Nanobody mutations against a RapZ C-terminal domain-containing protein

A lone phenylalanine, set beside a histidine on a helical stretch, stood out among the residues of this binding site. The target was a RapZ C-terminal domain-containing protein from Mytilinidiaceae, possibly a single domain of the full protein, and the binder was a nanobody of 114 residues. All structures and outcomes here came from a prediction model rather than measurement, and real binding may differ.

Target sequence: MYGFNPPPRRRPRPRLLLFTYASAHTPHHTPFSAHFRVPVLSLLDVSRCRVPPRDICATMTGLDAECRRYVFQCPRIRQIYEAGRRMVEDAVWHGAPVALGVSCGSGTHRSVSFVERMARELRGRGWEVGVVHLDIGRGR

Starting nanobody: DVQLQESGGGLVQAGGSLRLSCAASGSFSDFFMAGWWRQAPGKEREFVARIFSSGSTFLADSVKGRFTISIDSAENTLALQMNRLKPEDTAVYYCFAIGNWVYWGQGTQVTVSS

In silico complex, binder last:
């Protein structure tokens, strides 16, 4: 008779879907919750935050660390980022997934920088983070 | 939980063609969006192409006119047709799909020689 019990199989991790979109190409009241089948906590708009230099905008995206570095020099981006991070920390419970959307005009630089940085931070803390850039490279 | 597997990668001479396929354990008709990303050694990931459940497609400027993205509902595969290949198209190509989560394949190597 074996006295060994199998180990528990539960692995509750915070699960977060981060997505970006172009506000210039996205209808008002787009039903993102229906598309992703997870609750959307908020849609954060960073289109009024500092735009990176023209040479960065022409040659890079928020996938590039240099672009992210410039974007995060903006105090407004940092404020929105900290508020967004606190919002997802408060909302993620017991492994149930939630979503956070972030937009700028083209959905390529500021919003992508924002989401890529948050994804790195939260993954480093053991979160399961999915990332979707809906309009990256779509143009201006 | 969805599993994606790319196929069709390989070595091809510049000016040649290659067709990538992505098989899914779920139905591609159930995804909101699917597509292809690529990453060359030492470079950041680069968007290549996407297709929405509506049938709308979008391709990166660097591949417009050369690449075509499609879904074959009968075979349940996502395809990337790559024509007039250039050495700068050399990369690992990743299939992705968006439904109730974001799913990625393991990648397939494409190498374009001069």
């Amino acid at each position: 008779m074996y006295g060994f019990n199998p180990p528990p199989r539960r692995r509750p991790r915070p699960r977060l879907l981060l997505f970006t979109y172009a506000s210039a190409h996205t209808p008002h009241h787009t039903p993102f919750s229906a598309h992703f089948r997870v609750p959307v906590l908020s849609l954060l708009d960073v289109s009024r935050c500092r735009v990176p230099p023209r040479d960065i905008c022409a040659t890079m995206t928020g996938l590039d660390a240099e672009c992210r570095r410039y974007v995060f020099q903006c105090p407004r981006i940092r404020q929105i980022y900290e508020a967004g991070r606190r919002m997802v920390e408060d909302a993620v419970w017991h492994g149930a997934p939630v979503a956070l959307g972030v937009s700028c005009g083209s959905g390529t630089h500021r919003s992508v920088s924002f989401v890529e940085r948050m994804a790195r931070e939260l993954r480093g803390r053991g979160w399961e983070v999915g990332v979707v850039h809906l309009d990256i490279g779509r143009g201006r | 939980d969805v599993q994606l597997q790319e196929s069709g990668g390989g070595l091809v001479q510049a000016g040649g063609s290659l067709r990538l396929s992505c098989a899914a354990s779920g139905s591609f008709s159930d995804f909101f969006m699917a597509g292809w990303w690529r990453q060359a050694p030492g470079k950041e990931r680069e968007f290549v192409a996407r297709i929405f459940s509506s049938g709308s497609t979008f391709l990166a400027d660097s591949v417009k006119g050369r690449f075509t993205i499609s879904i074959d509902s009968a075979e349940n595969t996502l395809a990337l047709q790559m024509n007039r290949l250039k050495p700068e198209d050399t990369a690992v190509y990743y299939c992705f799909a968006i439904g109730n989560w974001v799913y990625w394949g393991q990648g397939t190597q494409v190498t374009v020689s001069s």

Residues are numbered sequentially along each chain, without an antibody numbering scheme. The target's phenylalanine was F36, and the nanobody's F32, in CDR1, lay against it and H35. From CDR3, I98, W101 and V102 covered a mostly nonpolar surface running from target F36 across the strands that carry L17, G130 and V132. From CDR2, R50 and F58 met the target loop spanning L134 to R138. The framework also took part, with W37 and F47 against target I136 and R45 in a salt bridge with target E116. Each mutant was made from the best design at the time, called the template, and was judged against it.

The first mutant carried F58→R in CDR2, where the phenylalanine had rested against target G137 and R138. The modelled interface improved. The arginine lay along target D135 and R138 and formed a hydrogen bond to the backbone of I136. Its neighbour R50 lost its hydrogen bond to the target's L134 backbone and its contact with D135, and came close to the like charge of R138. The gain despite these costs suggested that the loop suited a long side chain able to donate hydrogen bonds to its backbone, with acidic D135 perhaps offsetting the added positive charge. R58 was carried into the template.

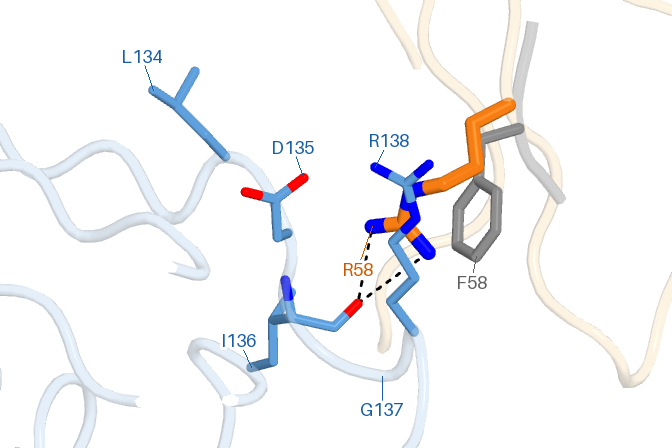
F58→R beside target residues L134 to R138, with the old side chain in gray, the new one in orange and the target's residues in blue. Throughout, dashed lines are the polar contacts of just the one model drawn; only those that persist from model to model count as bonds in the text.

N100→D changed a CDR3 asparagine that had only grazed target F36 and V38. It was predicted to be strongly deleterious. The aspartate made the same faint contacts, so these did not explain the result. The two side chains are nearly the same shape, but aspartate adds a charge and lacks the amide's hydrogen bond donor, which may have mattered to the CDR3 loop itself.

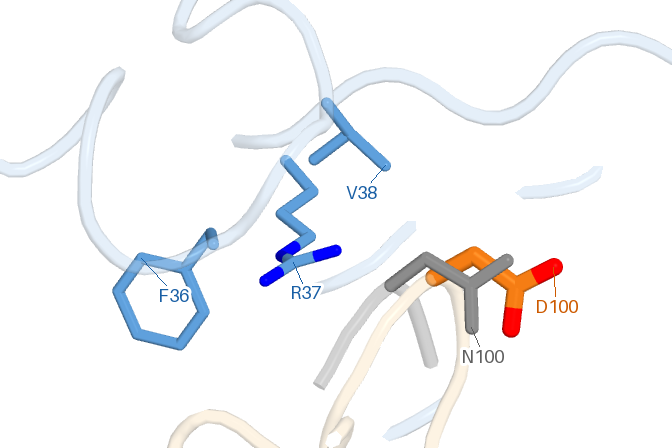
N100→D with target F36, R37 and V38.

Two charge-preserving mutations came together in D30→E and R58→K. The nanobody's D30, in CDR1, had been in marginal contact with target R37, while R58 had held the I136 backbone and lain against D135 and R138. The modelled interface deteriorated sharply, and the nanobody could not be placed with confidence. Lysine lacks the broad, flat hydrogen-bonding group of arginine, which was one possible cause, but the effect could not be separated from that of the longer acid at position 30.

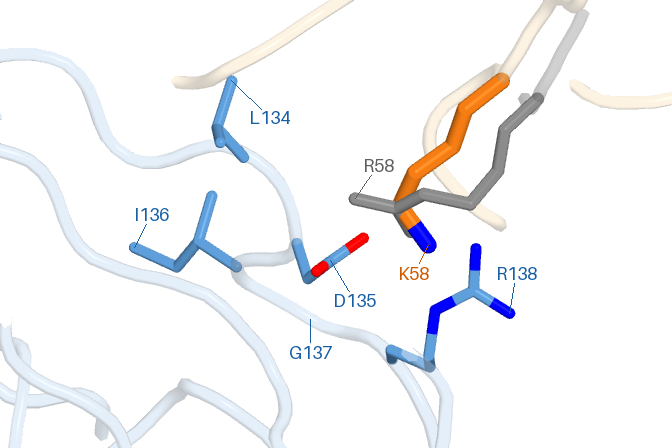
R58→K next to the target loop from L134 to R138.

Another mutant paired F32→R with R58→S, replacing the ring that sat on target H35 and F36 and the arginine that reached the I136 backbone. Together they were predicted to be highly deleterious, and no reliable binding pose emerged. A charge facing an aromatic patch and a serine too short to span the gap to the loop were both plausible liabilities, though neither was isolated.

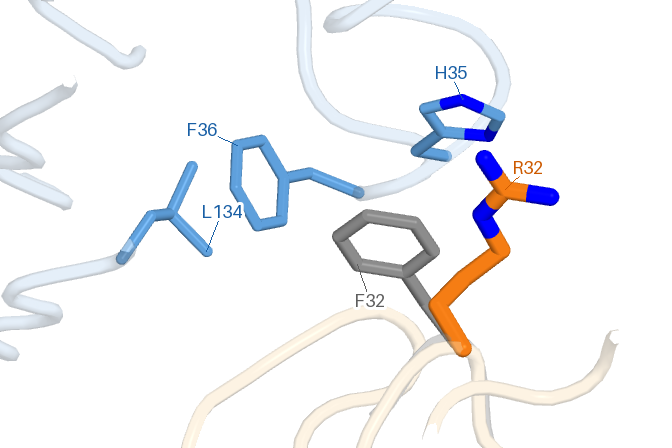
F32→R, overlaid on the earlier design's pose, with target H35, F36 and L134.

F32→S and W101→Y altered two aromatic residues at once. F32 had covered target H35 and F36, and W101, in CDR3, had spread across the target's strands at R15 to L17 and E128 to G130. There was a large deterioration in the modelled interface, with the nanobody's position left uncertain. Both mutations reduced the nonpolar surface on offer, and this mutant alone could not show which mattered more.

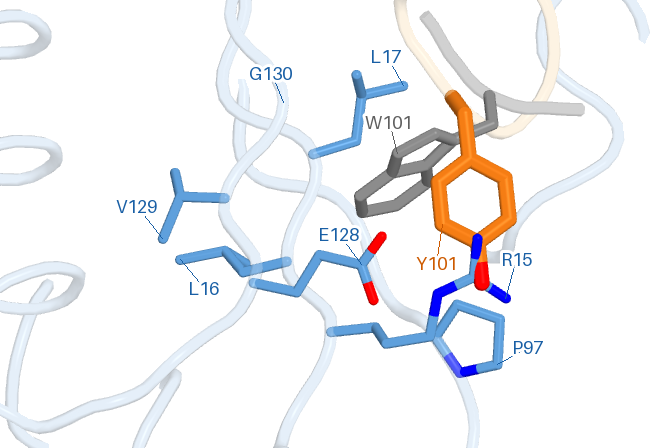
W101→Y, superimposed on the earlier design's pose, among target R15, L16, L17, P97, E128, V129 and G130.

With I98→L, a CDR3 residue that had touched target F36 and V132 was exchanged for its isomer. The mutation was predicted to be beneficial. Leucine kept both contacts and also reached target L17, while the nanobody's V102 gained contact with V132. Leucine branches one carbon farther from the backbone than isoleucine, and that shape probably fitted the hydrophobic surface more closely. The template now held R58 and L98.

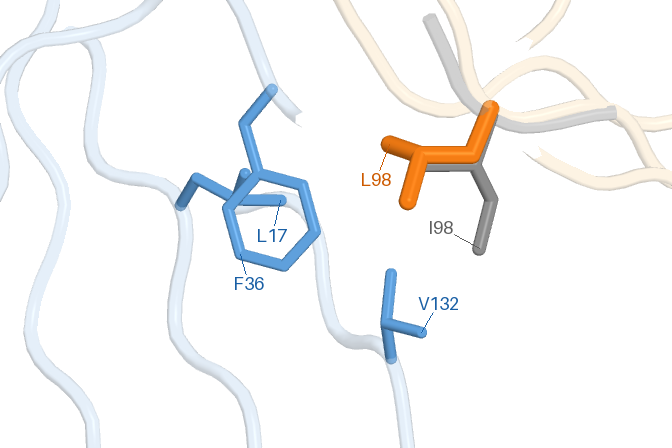
I98→L with target L17, F36 and V132.

N100→L put a hydrophobic side chain in place of the asparagine that brushed target F36 and V38. The modelled interface deteriorated markedly. The leucine lay against target R37, and the nanobody shifted on the target. Since both a charged and a nonpolar replacement of similar size had fared badly, the asparagine may have helped shape CDR3, a role that its sparse target contacts would not reveal.

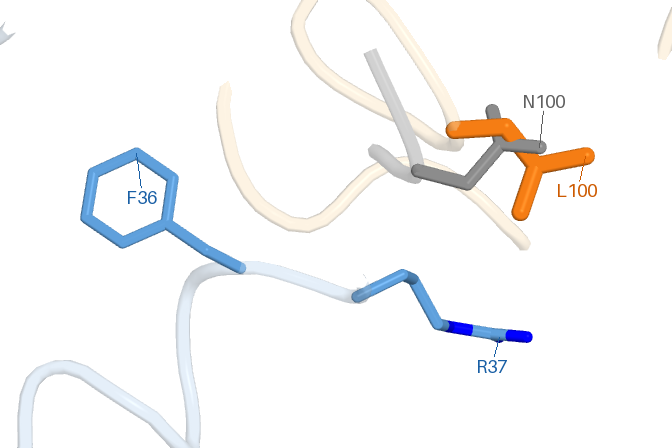
N100→L near target F36 and R37.

F32→T was combined with R58→F, which restored the starting residue in CDR2. In the template, F32 met target H35 and F36, and R58 met D135, R138 and the backbone of I136. The pair was predicted to be strongly deleterious. Threonine touched H35 and hydrogen-bonded to its backbone but did not reach F36. The phenylalanine at 58 touched only R138, although the nanobody's R50 recovered its bond to the target's L134 backbone. Undoing F58→R presumably explained part of the loss, and uncovering F36 may have added to it.

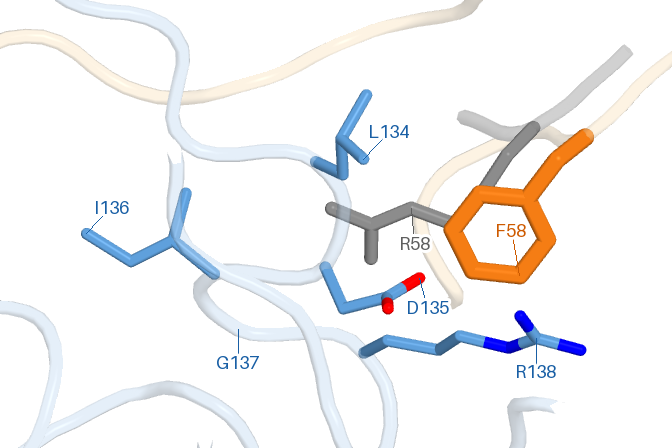
R58→F alongside target L134, D135, I136, G137 and R138.

F32→M, made alone, exchanged the ring on target H35 and F36 for a flexible nonpolar chain. The modelled interface deteriorated. Methionine stayed on H35 but lost F36, which suggested that hydrophobic character could not fully stand in for a flat aromatic face.

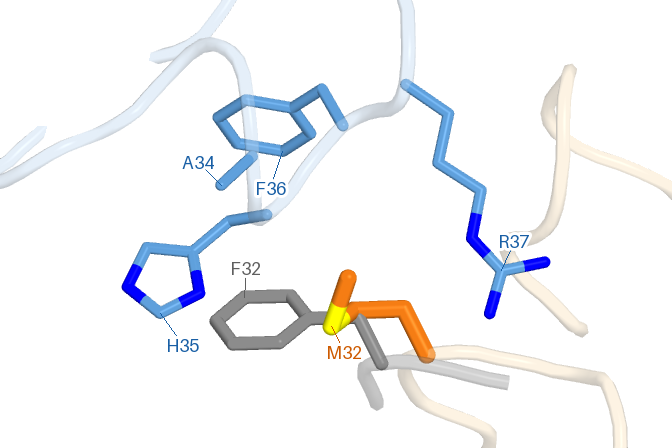
F32→M with target A34, H35, F36 and R37.

F32→I offered the same two target residues, H35 and F36, a shorter side chain branched close to the backbone. The predicted effect was severely deleterious, and the model found no dependable placement for the nanobody. Loss of the ring probably contributed, but there were no trustworthy contacts to show why isoleucine fared so much worse than methionine.

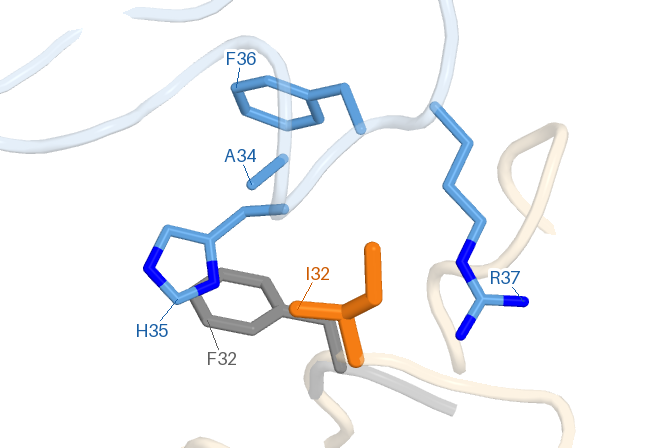
F32→I beside the target stretch from A34 to R37.

In CDR2, R58→V replaced the arginine that lay along target D135 and R138 and bonded to the I136 backbone. The modelled interface deteriorated greatly. Valine touched only R138, the nanobody moved, and its R50 again bonded to the backbone of target L134. This single mutation showed that the R50 bond was a poor substitute in the model, and it supported the inference that position 58 benefited from arginine's reach and hydrogen bonding.

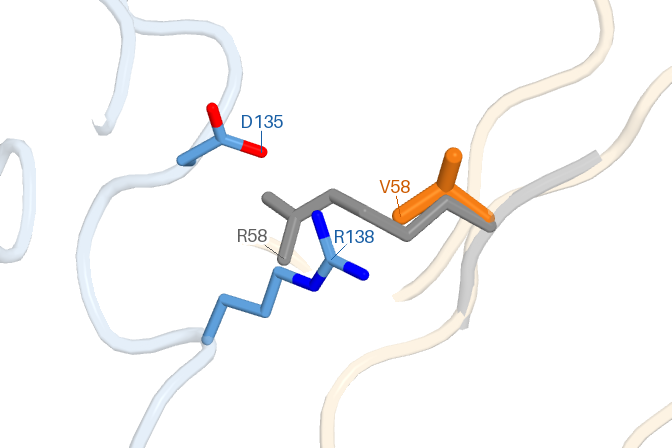
R58→V with target D135 and R138, the earlier binder overlaid on the new pose.

W101→K addressed the CDR3 tryptophan, which rested on target R15 to L17, P97 and E128 to G130. It was predicted to be highly deleterious, leaving no credible pose. Although lysine could in principle pair with target E128, a thin charged chain probably could not cover the strand surface as the broad indole ring had. Glycine has no side chain, so target G130 likely left room for a flat ring to lie close to the backbone.

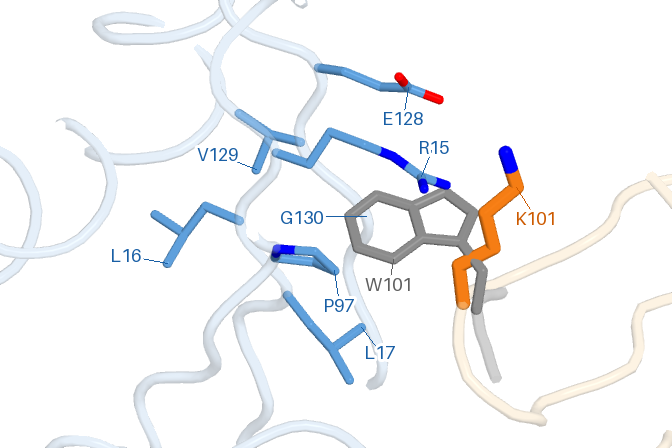
W101→K, placed on the earlier design's pose, with target R15 to L17, P97 and E128 to G130.

The next mutant joined F32→L to V102→T. F32 had been in contact with target H35 and F36, and V102, in CDR3, with target L17, G130 and V132. The modelled interface deteriorated steeply, and the binding pose became uncertain. Threonine is close to valine in shape but would bring a hydroxyl onto a nonpolar patch, while leucine removed an aromatic ring. Either could have contributed.

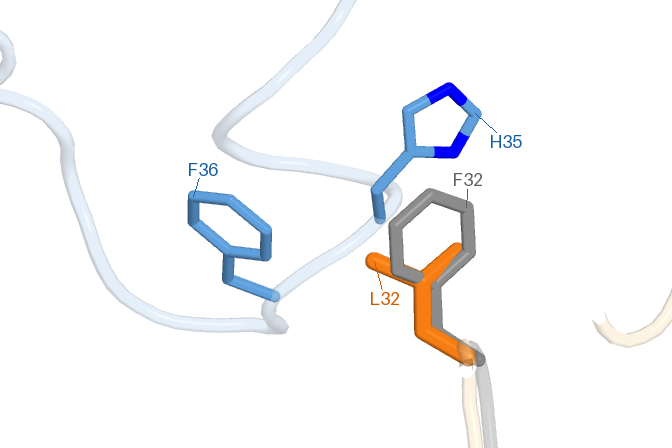
F32→L, overlaid on the earlier design's pose, with target H35 and F36.

F32→L was then made by itself, again replacing the ring against target H35 and F36. It was predicted to be deleterious, though less so than the double mutant. Like methionine, leucine retained H35 and lost F36. The comparison implied that V102→T had added to the earlier damage, consistent with a preference for a nonpolar side chain over target L17 and V132.

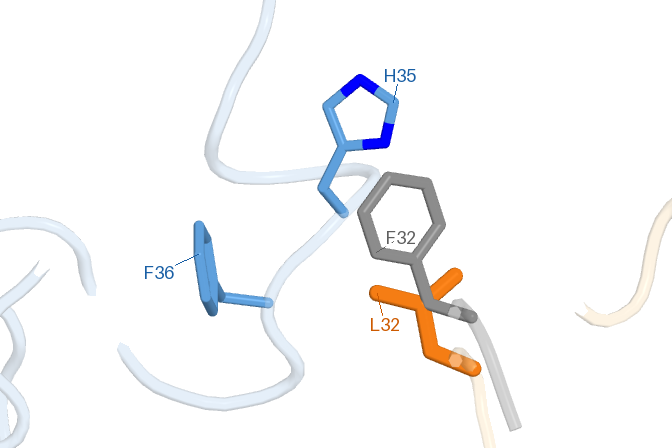
F32→L against target H35 and F36.

W101→Y was also made alone, putting a smaller aromatic residue where tryptophan had spanned target R15 to L17, P97 and E128 to G130. A large deterioration of the modelled interface followed, with no convincing position for the nanobody. This mutation was therefore enough to unsettle the model without F32→S. Aromatic character did not suffice, and the site probably depended on the size and shape of the fused rings.

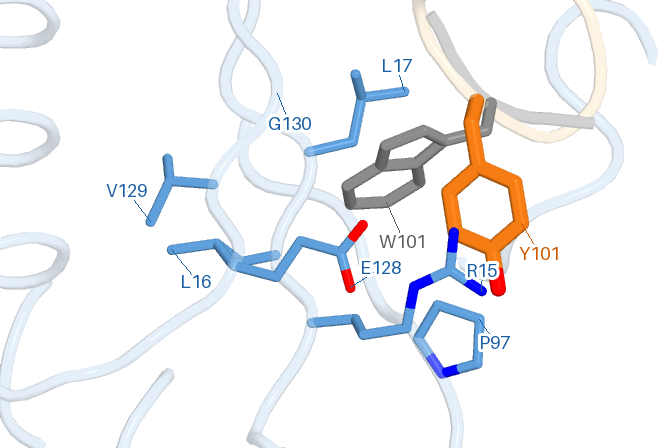
W101→Y, superimposed on the earlier design's pose, with target R15 to L17, P97 and E128 to G130.

G99→Y and V102→I enlarged two CDR3 residues. G99 had scarcely touched target F36, and V102 had sat on target L17, G130 and V132. The modelled interface improved greatly. Tyrosine lay against target R37, isoleucine kept the valine's partners, and the nanobody's R58 gained a hydrogen bond to the backbone of target L134. An aromatic ring can pair favorably with arginine, and isoleucine's extra carbon may have filled the nonpolar patch better. Replacing glycine may also have stiffened the loop. Neither mutation was tested alone, so the gain belonged to the pair, and both joined R58 and L98 in the template.

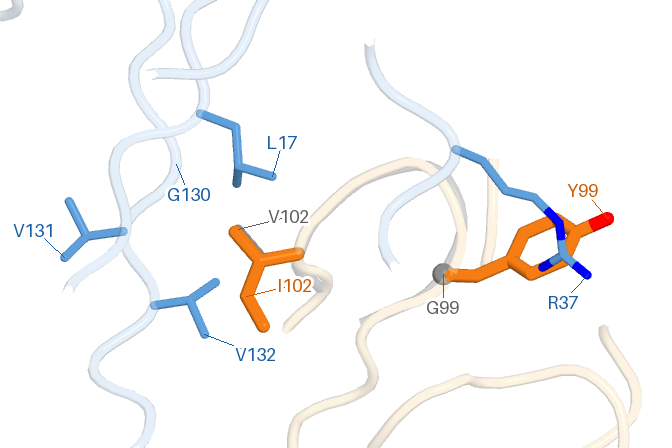
G99→Y and V102→I with target L17, R37, G130, V131 and V132.

On this template, F32→V placed a small branched residue where the ring had met target H35 and F36. It was predicted to be deleterious. Valine still touched both, but the nanobody's Y99 lost target R37 and its I102 lost target L17. Merely reaching F36 was evidently not enough, and the bulk of phenylalanine may also have helped seat the nearby CDR3.

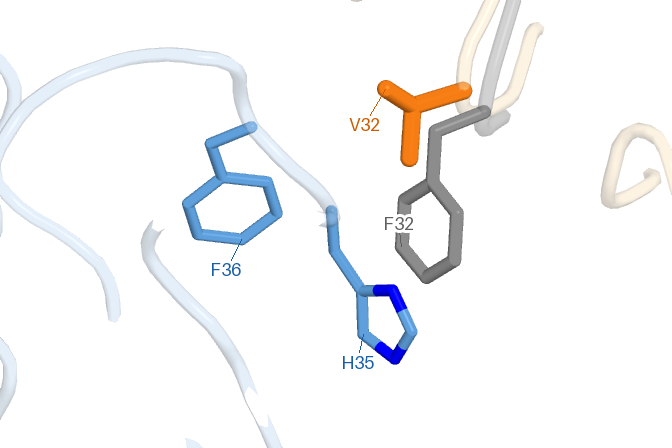
F32→V with target H35 and F36.

W101→Y was revisited with Y99 and I102 in place, where the tryptophan lay on target R15 to L17, P97, E128 and G130. The modelled interface deteriorated sharply, and once again the nanobody had no reliable placement. The gains elsewhere in CDR3 apparently could not make up for a smaller ring on the strands.

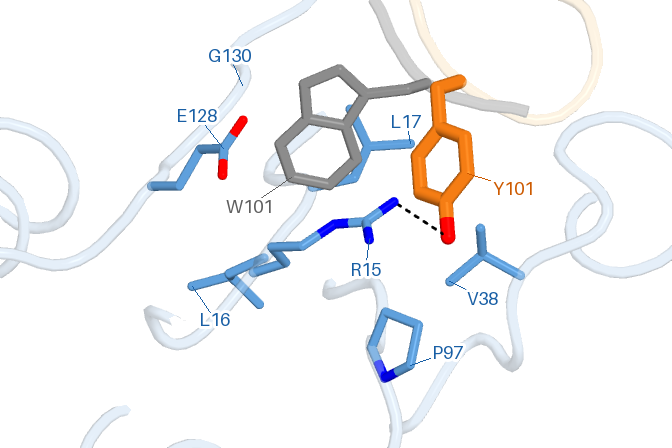
W101→Y among target R15, L16, L17, V38, P97, E128 and G130.

The best design overall carried F58→R, I98→L, G99→Y and V102→I. Its interface was predicted with confidence and was greatly improved over that of the starting nanobody.

Final nanobody: DVQLQESGGGLVQAGGSLRLSCAASGSFSDFFMAGWWRQAPGKEREFVARIFSSGSTRLADSVKGRFTISIDSAENTLALQMNRLKPEDTAVYYCFALYNWIYWGQGTQVTVSS

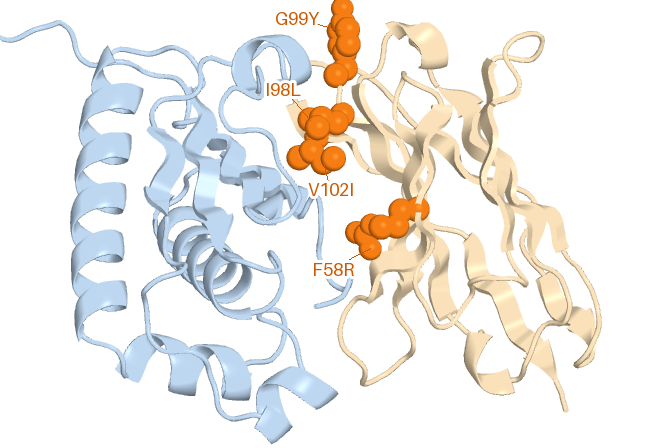
The whole final complex, with the target in pale blue, the nanobody in pale orange and the side chains that differ from the start as orange spheres.

For this target, the predictions favored large aromatic residues at two nanobody positions: tryptophan at 101, across the strands around target L17 and G130, and phenylalanine at 32, against target H35 and F36. Between them, the surface formed by target L17, F36 and V132 suited aliphatic side chains, with leucine at 98 and isoleucine at 102, the latter supported only together with a tyrosine at 99 facing target R37. The target loop from L134 to R138 was best served by arginine at 58, hydrogen-bonded to its backbone. The nanobody's M33, W37, F47 and R45 kept their contacts with target L134, I136 and E116, but were never mutated, so their importance remained untested.

The predictions argued against smaller or charged residues at 101, non-aromatic residues at 32, a short nonpolar residue at 58 and, less directly, a polar one at 102. They also favored keeping asparagine at 100, where both replacements were strongly deleterious even though it hardly touched the target.